# Mutating a minibinder against a heme-degrading domain-containing protein

The target is a heme-degrading domain-containing protein from Bacillota.

Target sequence: MENYYNYFVNKGNHPNKLDILKEEHKYIFEYFNLQTAALIMDKIIDEAKYYNRPFAARIVYNNKIIRQCFVNSYNEESIKWLGRKERVCLETKHSSYFIFLDNIDTHNYNQMIFDEEYGLCGGSFPIFIKGVPAGAITVTGLRPHEDHQVIVKALEKLF

Starting binder sequence: MIIETDEELEAFIERFFAEYPDLTARQRRMVVDTYNRMTGGEPLDAEDVAAILEYFVDLIRQL

Folding the sequences together gives this model.
Amino acid sequence: MENYYNYFVNKGNHPNKLDILKEEHKYIFEYFNLQTAALIMDKIIDEAKYYNRPFAARIVYNNKIIRQCFVNSYNEESIKWLGRKERVCLETKHSSYFIFLDNIDTHNYNQMIFDEEYGLCGGSFPIFIKGVPAGAITVTGLRPHEDHQVIVKALEKLF
Amino acid sequence: MIIETDEELEAFIERFFAEYPDLTARQRRMVVDTYNRMTGGEPLDAEDVAAILEYFVDLIRQL
Repeated sequence: MENYYNYFVNKGNHPNKLDILKEEHKYIFEYFNLQTAALIMDKIIDEAKYYNRPFAARIVYNNKIIRQCFVNSYNEESIKWLGRKERVCLETKHSSYFIFLDNIDTHNYNQMIFDEEYGLCGGSFPIFIKGVPAGAITVTGLRPHEDHQVIVKALEKLF
Repeated sequence: MIIETDEELEAFIERFFAEYPDLTARQRRMVVDTYNRMTGGEPLDAEDVAAILEYFVDLIRQL
């Protein structure tokens, strides 16, 4: 029964931010093309279906949306939240979940919390190719930690 | 105990901020806007609403 309340005020059962950073270092691509993005999206859909909730996902590579899906979720709110989480990821070059967790201790990103253009919560994960940032994988519609985990589980099956 | 409607939420928020007279109108607006954005209008019980608002008040005071 996790909700936004547990992430902001009740100190829900958050992972250690260093474990999230290890995920980011583990899932660095050697190469990345349109077929890679298609496989990631298929695995995201497979993982997310267990939640029986509407969700959306998109993959941005070289500043272009190269894959996008809406599962019972095509609406303005889903599109806004994809963009909010993605912006955190693209600007910081970290998963939005790492930045959320880091902010709990450091308060370096409090201004993002109050800015409608950002979504400081889990659900966006960076694409690095040979150590160079190239894009983001974003999921919304589940709880933020579930959105993040769906991406990680999809990557786990490819690595 | 569950705050179900926009009217109930608005009334609750008004009573909540009566306990924080030091906040400016701008600060209150930022907290309320952020609360609404982050919760998406999800019905929550009054204790959860208060806890989330208090968290955002603590953060806005650090800016």

All structures and outcomes here come from computational prediction, and real binding may differ.

1. The first round, Arg37→Gln/Leu44→Ile/Ile60→Gln/Leu63→Phe, is predicted to diminish binding sharply, so the starting binder remains the working design. Originally, the binder's Arg37 hydrogen-bonds to the backbone of target Ile113 and lies against target Arg84 and Glu116. Binder Ile60 and Leu63 both touch target Phe114, while Leu44 has no regular partner. The mutant cannot be placed reliably on the target. A polar glutamine may suit the Phe114 ring poorly, but no single mutation can be blamed.

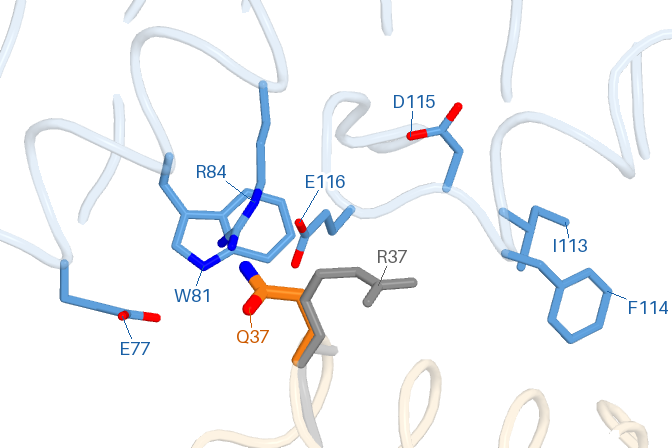
Arg37→Gln, overlaid on the earlier pose near target Arg84, Ile113 and Glu116, with the old side chain in gray, the new one in orange and target residues in blue. These views use one predicted model apiece and draw its polar contacts as dashes; the text goes by what most predictions agree on, which may be fewer bonds.

2. Glu42→Asp is predicted to be deleterious and is dropped. Glu42, in the loop between the binder's second and third helices, forms a salt bridge with target Arg143, whereas aspartate finds no lasting partner. The charge is the same, so the likely problem in this pose is reach: aspartate is one carbon shorter.

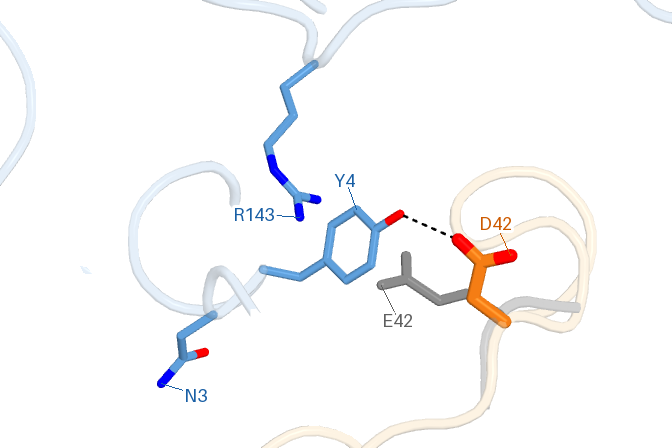
Glu42→Asp with target Asn3, Tyr4 and Arg143.

3. Met38→Tyr/Thr39→Val, in the binder's second helix, is predicted to boost binding, and the pair enters the working design. Tyr38 keeps methionine's contacts with target Phe8 and Trp81 and adds a hydrogen bond to the backbone of target Leu120. Val39 meets target Tyr7, where threonine had no consistent contact, and binder Phe56 now reaches target Tyr4. Both mutations plausibly suit this aromatic surface, though their contributions cannot be separated.

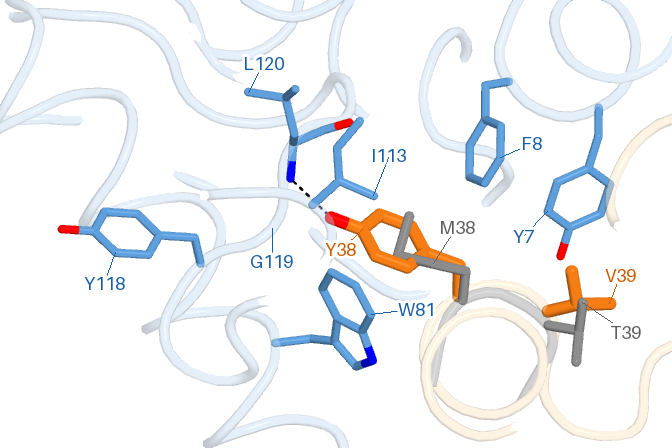
Met38→Tyr/Thr39→Val with target Tyr7, Phe8, Trp81 and Leu120.

4. Gln62→Arg is predicted to be beneficial and is carried forward. Near the end of the binder's third helix, glutamine only grazes target His107 and Asn110. Arginine settles against His107, probably helped by its longer chain and flat guanidinium group. Meanwhile, target Tyr4 trades its contact with binder Phe56 for one with binder Val39.

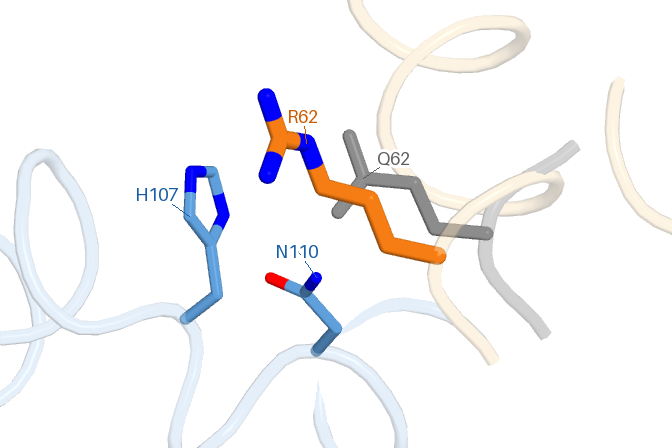
Gln62→Arg with target His107 and Asn110.

5. A large loss of binding is predicted for Thr34→Ile/Glu42→Trp/Leu44→Met/Leu59→Phe, which is discarded. Binder Ile34 and Phe59 keep their predecessors' partners around target Ile113 and Phe114. In the binder's loop, Trp42 rests on target Glu2, while Met44 gives up target Asn3 and only skims Tyr5. The binder shifts, and its Val39, Phe56 and Leu63 each lose a contact. The added bulk may be prying apart surfaces that already fit.

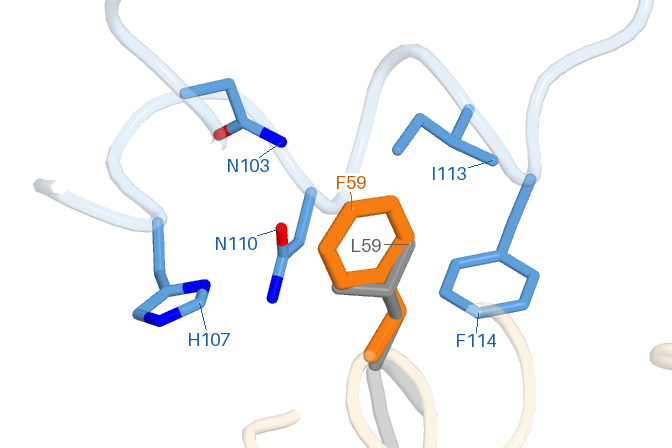
Leu59→Phe with target Asn110, Ile113 and Phe114.

6. Glu42→Asp, tried on the current working design, is predicted to be neutral and is not kept. By now Glu42 has no salt bridge to lose and merely brushes target Glu2 and Tyr4. Aspartate hydrogen-bonds to target Tyr7 and pairs with target Arg53, while binder Val39 moves from target Tyr4 to Tyr7. These new interactions bring no net gain, but the contrast with round 2 shows how a mutation's cost can depend on the surrounding design.

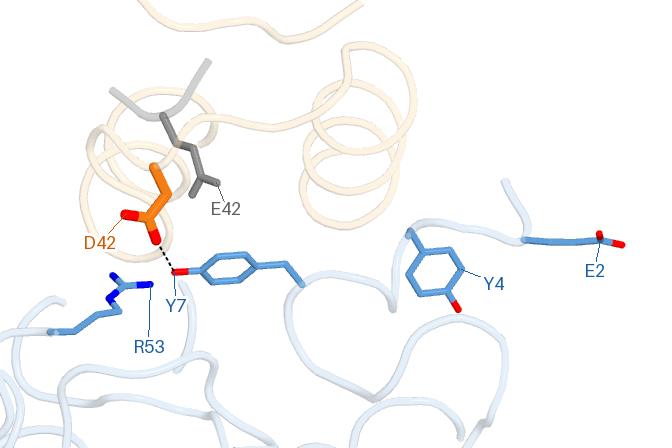
Glu42→Asp with target Glu2, Tyr4, Tyr7 and Arg53.

7. With Glu42→Leu/Phe56→Tyr, the predicted effect is neutral, and the working design stands. Binder Leu42 has no stable partner, and binder Val39 lets go of target Tyr4. In the third helix, Tyr56 keeps phenylalanine's contact with target Ile113 but exchanges target Phe8 for Phe114. Trading one aromatic neighbor for another may be a roughly even swap.

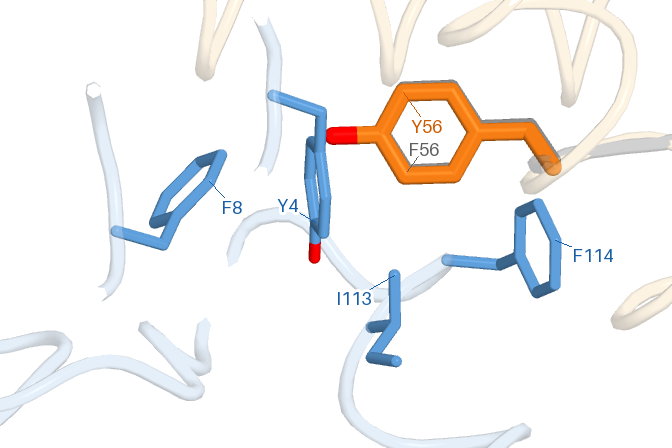
Phe56→Tyr with target Phe8, Ile113 and Phe114.

8. Tyr38→Leu/Pro43→Met/Asp48→Leu/Ile52→Tyr is predicted to diminish binding and is set aside. The binder repositions, with Leu38 touching target Ile113 and Cys121 instead of Phe8 and Trp81. Its Leu48 and Tyr52 take up target Phe8, and Tyr52 hydrogen-bonds to target His14, while position 43 stays out of contact. These gains apparently fail to make up for the losses, which include the hydrogen bonds from binder Tyr38 to target Tyr4 and Leu120, and from binder Asp48 to target Asn3.

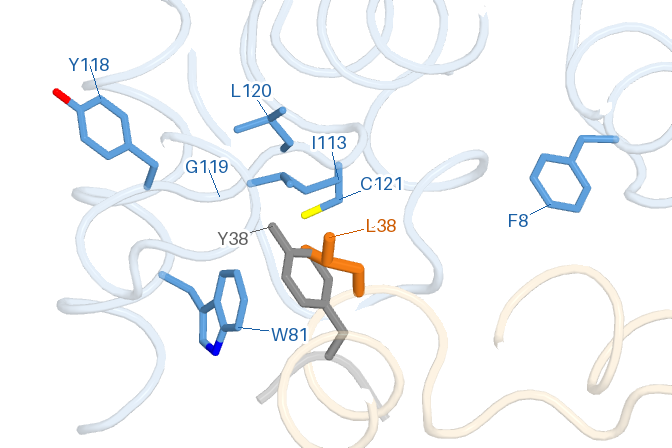
Tyr38→Leu with target Phe8, Trp81, Ile113, Leu120 and Cys121.

9. Glu4→Gly/Tyr38→Glu/Val39→Tyr/Arg62→Met is predicted to be strongly deleterious, and none of it is retained. Binder Glu38 stays by target Trp81 and forms a salt bridge with target Arg84, but loses Phe8 and the Leu120 hydrogen bond. As the binder moves, its Tyr39 leaves target Tyr4 and only grazes Phe8. Binder Met62 still meets target His107, and position 4 is off the interface. A salt bridge seems a poor replacement for the ring at 38, though the other mutations may share the blame.

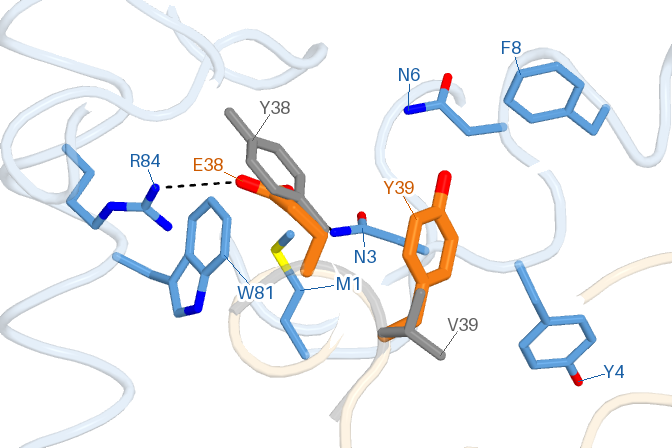
Tyr38→Glu/Val39→Tyr with target Tyr4, Phe8, Trp81 and Arg84.

10. Predicted binding is diminished by Val39→Met/Leu63→His, so neither mutation stays. Methionine preserves valine's contact with target Tyr4, and binder Tyr55 picks up target Val9. The clearer change is at the binder's last residue, where leucine nestles against target Asn110, Gln111 and Phe114, but histidine only skims the latter two. The more polar side chain probably covers Phe114 less well.

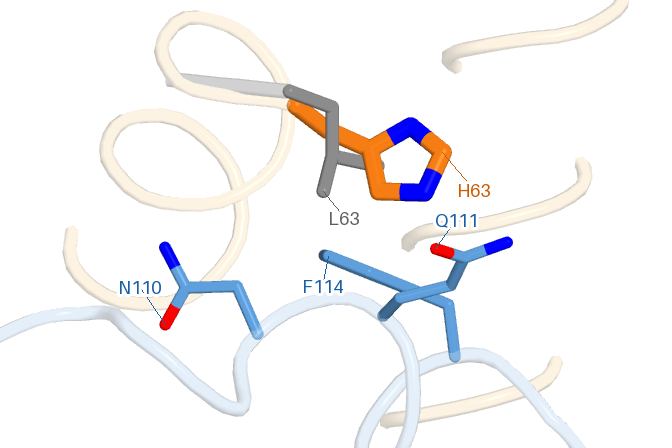
Leu63→His with target Asn110, Gln111 and Phe114.

11. Glu42→Ser comes out as neutral for predicted binding and is not adopted. Serine touches target Tyr7, replacing glutamate's faint contacts with target Glu2 and Tyr4. The binder slides, so its Val39 and Ile52 leave Tyr4, while its Val39, Tyr38 and Asp48 gain target Tyr7, Ile113 and Asn6, respectively. In this design, position 42 appears not to need a charge.

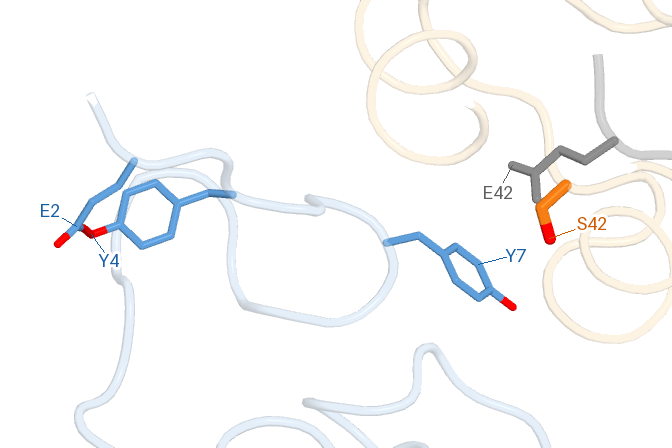
Glu42→Ser with target Glu2, Tyr4 and Tyr7.

12. Ile2→Phe/Tyr38→Leu is predicted to diminish binding greatly and is rejected. Binder position 2 makes no regular contact in either form. Leu38 still touches target Phe8 and Trp81, but it has no hydroxyl to offer the backbone of target Leu120, and the backbone hydrogen bond to target Tyr4 also disappears. This suggests that a hydrophobic side chain alone is not enough at 38, although Phe2 could be affecting the binder's fold.

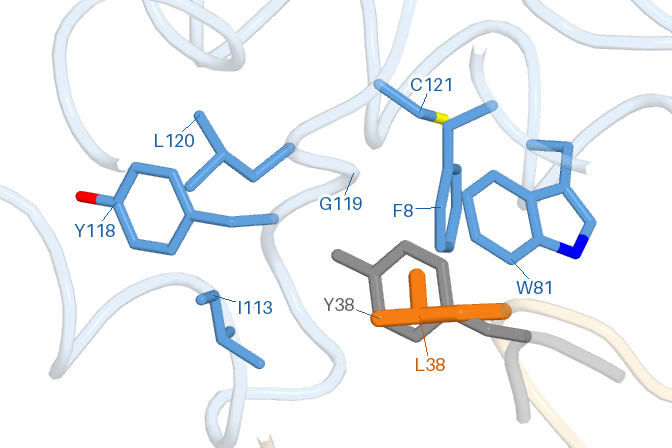
Tyr38→Leu with target Phe8, Trp81 and Leu120.

13. The prediction for Tyr38→Asp/Glu42→Ala is deleterious, leaving the working design unchanged. Binder Asp38 lies against target Tyr4 and Trp81 and pairs with Arg84, while Ala42 is out of contact. The binder again shifts, and target Phe8 and Leu120 lose their link to position 38. Since position 42 has lately tolerated substitution, the missing tyrosine is the likelier cause.

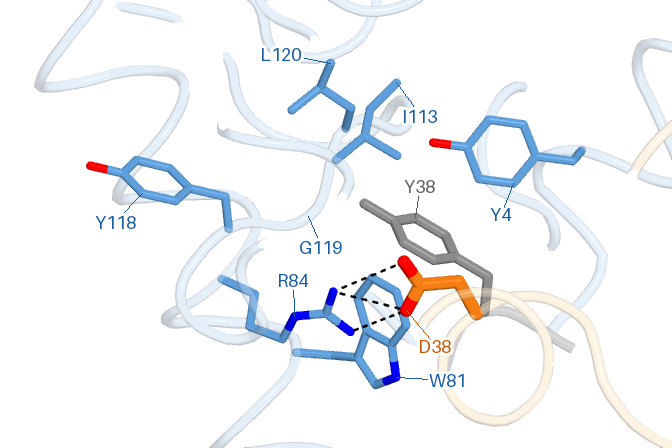
Tyr38→Asp with target Tyr4, Trp81, Arg84 and Leu120.

14. Met30→Tyr/Tyr38→Gly/Glu42→Val/Leu59→Tyr is predicted to be severely deleterious and goes no further. No dependable binding arrangement emerges, so the new contacts are unknown. Glycine removes the ring that sat against target Phe8 and Trp81, and it tends to destabilize helices. Binder Met30 and Leu59 both touched target Phe114, where tyrosines could be too bulky.

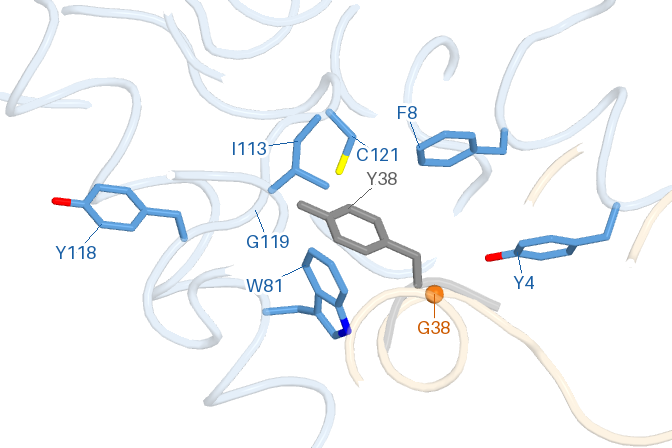
Tyr38→Gly, overlaid on the earlier pose, with target Tyr4, Phe8 and Trp81.

15. On its own, Thr34→Trp is predicted to diminish binding steeply, so threonine stays. Tryptophan keeps threonine's contacts with target Ile113 and Phe114 and even hydrogen-bonds to the Ile113 backbone. However, the binder is displaced: its Met30 loses target Phe114, its Arg37 loses Arg84, and its Val39 loses Tyr4. A new salt bridge from binder Asp48 to target Lys11 does not compensate. The indole is probably too large for this spot on the second helix.

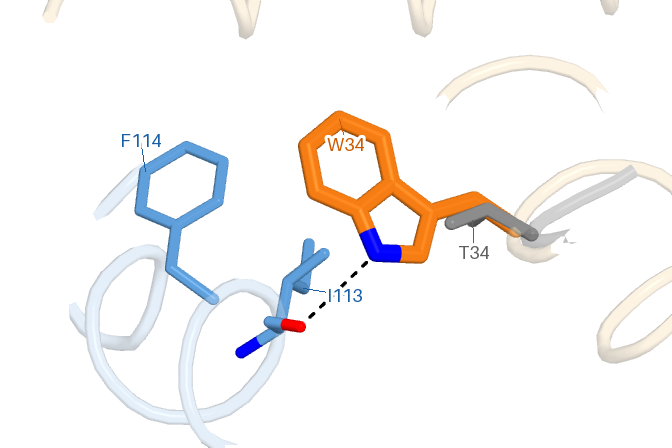
Thr34→Trp with target Ile113 and Phe114, the old binder overlaid on the new pose.

16. Glu8→Gln/Glu42→Asp/Ala51→Gly/Phe56→Tyr is predicted to boost binding and becomes the working design. Binder Tyr56 leaves target Phe8 to span Tyr4, Ile113 and Phe114, and binder Asp42 hydrogen-bonds to target Tyr7. Binder Val39 and Ile52 also meet Tyr7, and Tyr55 reaches target Met1. Gly51 gives up alanine's contact with target Tyr5 and just brushes Asn3, while Gln8 is off the interface. Asp42 and Tyr56 each appeared in neutral rounds, so the gain may depend on the combination, perhaps with glycine making room.

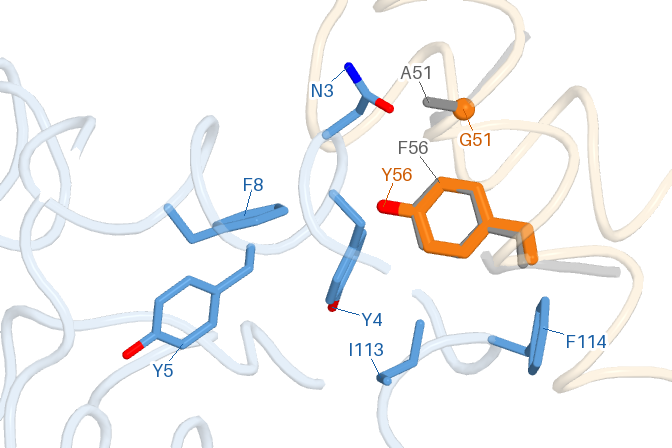
Phe56→Tyr/Ala51→Gly with target Asn3, Tyr4, Tyr5, Ile113 and Phe114.

17. Met30→Ile/Leu44→Ser/Glu47→Leu/Tyr55→Val brings a large predicted drop in binding and is discarded. Binder Ile30 still touches target Phe114, but Ser44 loses leucine's contact with target Tyr7, Val55 loses tyrosine's with target Met1 and Tyr4, and Leu47 has no partner. The hydrogen bonds from binder Asp42 and Asp48 vanish too. The smaller side chains probably loosen the hold on the target's N-terminal region, which new hydrogen bonds to target His107 and Asn110 do not offset.

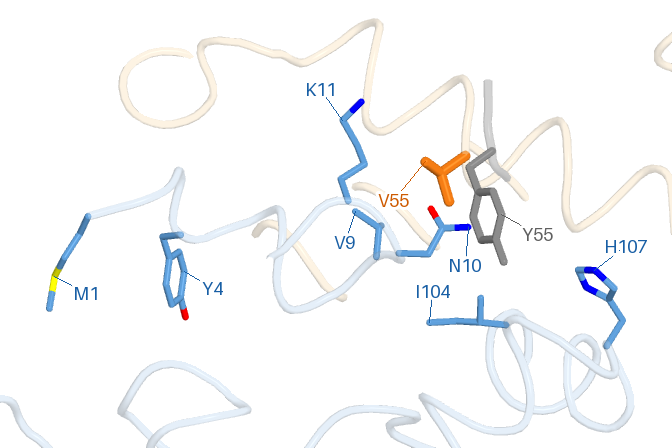
Tyr55→Val with target Met1 and Tyr4.

18. Tyr20→Asn/Ile60→Val is predicted to be deleterious and is not kept. Binder Val60 touches target Phe114 as isoleucine did, and neither residue at 20 engages the target. Farther off, binder Tyr38 gains target Cys121, while binder Asp48, Ile52 and Tyr55 lose target Asn3, Tyr7 and Met1, respectively. Contacts at the mutated sites do not explain the result.

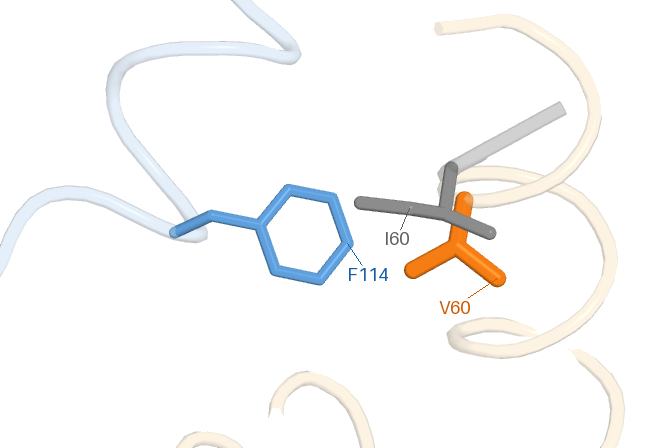
Ile60→Val with target Phe114.

19. For Glu19→Gly/Ile60→Val, the prediction is neutral, and the working design is retained. Binder position 19, in the first helix, has no regular target contact, and Val60 again preserves the contact with target Phe114. Valine therefore seems tolerable here, which points to Tyr20→Asn as the likelier problem in round 18, perhaps through the binder's own packing.

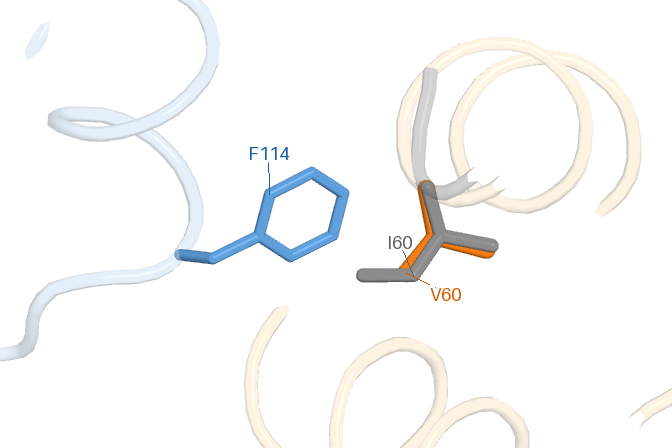
Ile60→Val beside target Phe114.

The best design is the one from round 16, combining Glu8→Gln/Met38→Tyr/Thr39→Val/Glu42→Asp/Ala51→Gly/Phe56→Tyr/Gln62→Arg. It is predicted to bind far better than the starting binder, with a confidently modelled interface.

Final binder sequence: MIIETDEQLEAFIERFFAEYPDLTARQRRMVVDTYNRYVGGDPLDAEDVAGILEYYVDLIRRL

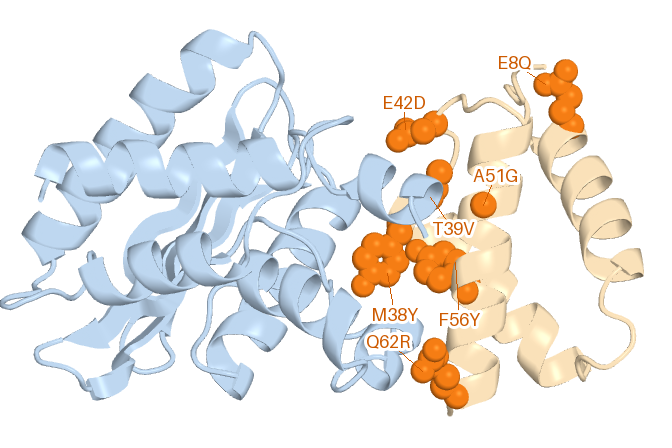
The final complex, with the target in pale blue, the binder in pale orange and the side chains that differ from the start as orange spheres.

The predictions favor a binder whose second and third helices cover two largely hydrophobic patches. Around target Ile113 and Phe114, they favor moderately sized side chains: the binder's Met30, Thr34, Leu59, Ile60 (or valine) and Leu63, along with aromatic Tyr56. Binder Arg37 hydrogen-bonds to the Ile113 backbone despite the like charge of nearby target Arg84, and binder Arg62 adds a contact with target His107.

At the aromatic patch, the predictions favor tyrosine at binder position 38, with its ring against target Phe8 and Trp81 and a hydrogen bond to the Leu120 backbone. Every variant that replaces this tyrosine fares worse, although each carries other mutations. Target Tyr4 and Tyr7 are covered by the binder's nonpolar Val39, Leu44 and Ile52 and the rings of Tyr55 and Tyr56, with binder Asp42 and Asp48 supplying hydrogen bonds at the edge.

The predictions argue against tryptophan at binder position 34 and, less directly, against a polar residue at 63, shrinking 44 and 55, or trading Tyr38 for a salt bridge. New contacts are of little use here when they displace the binder from the ones it already has.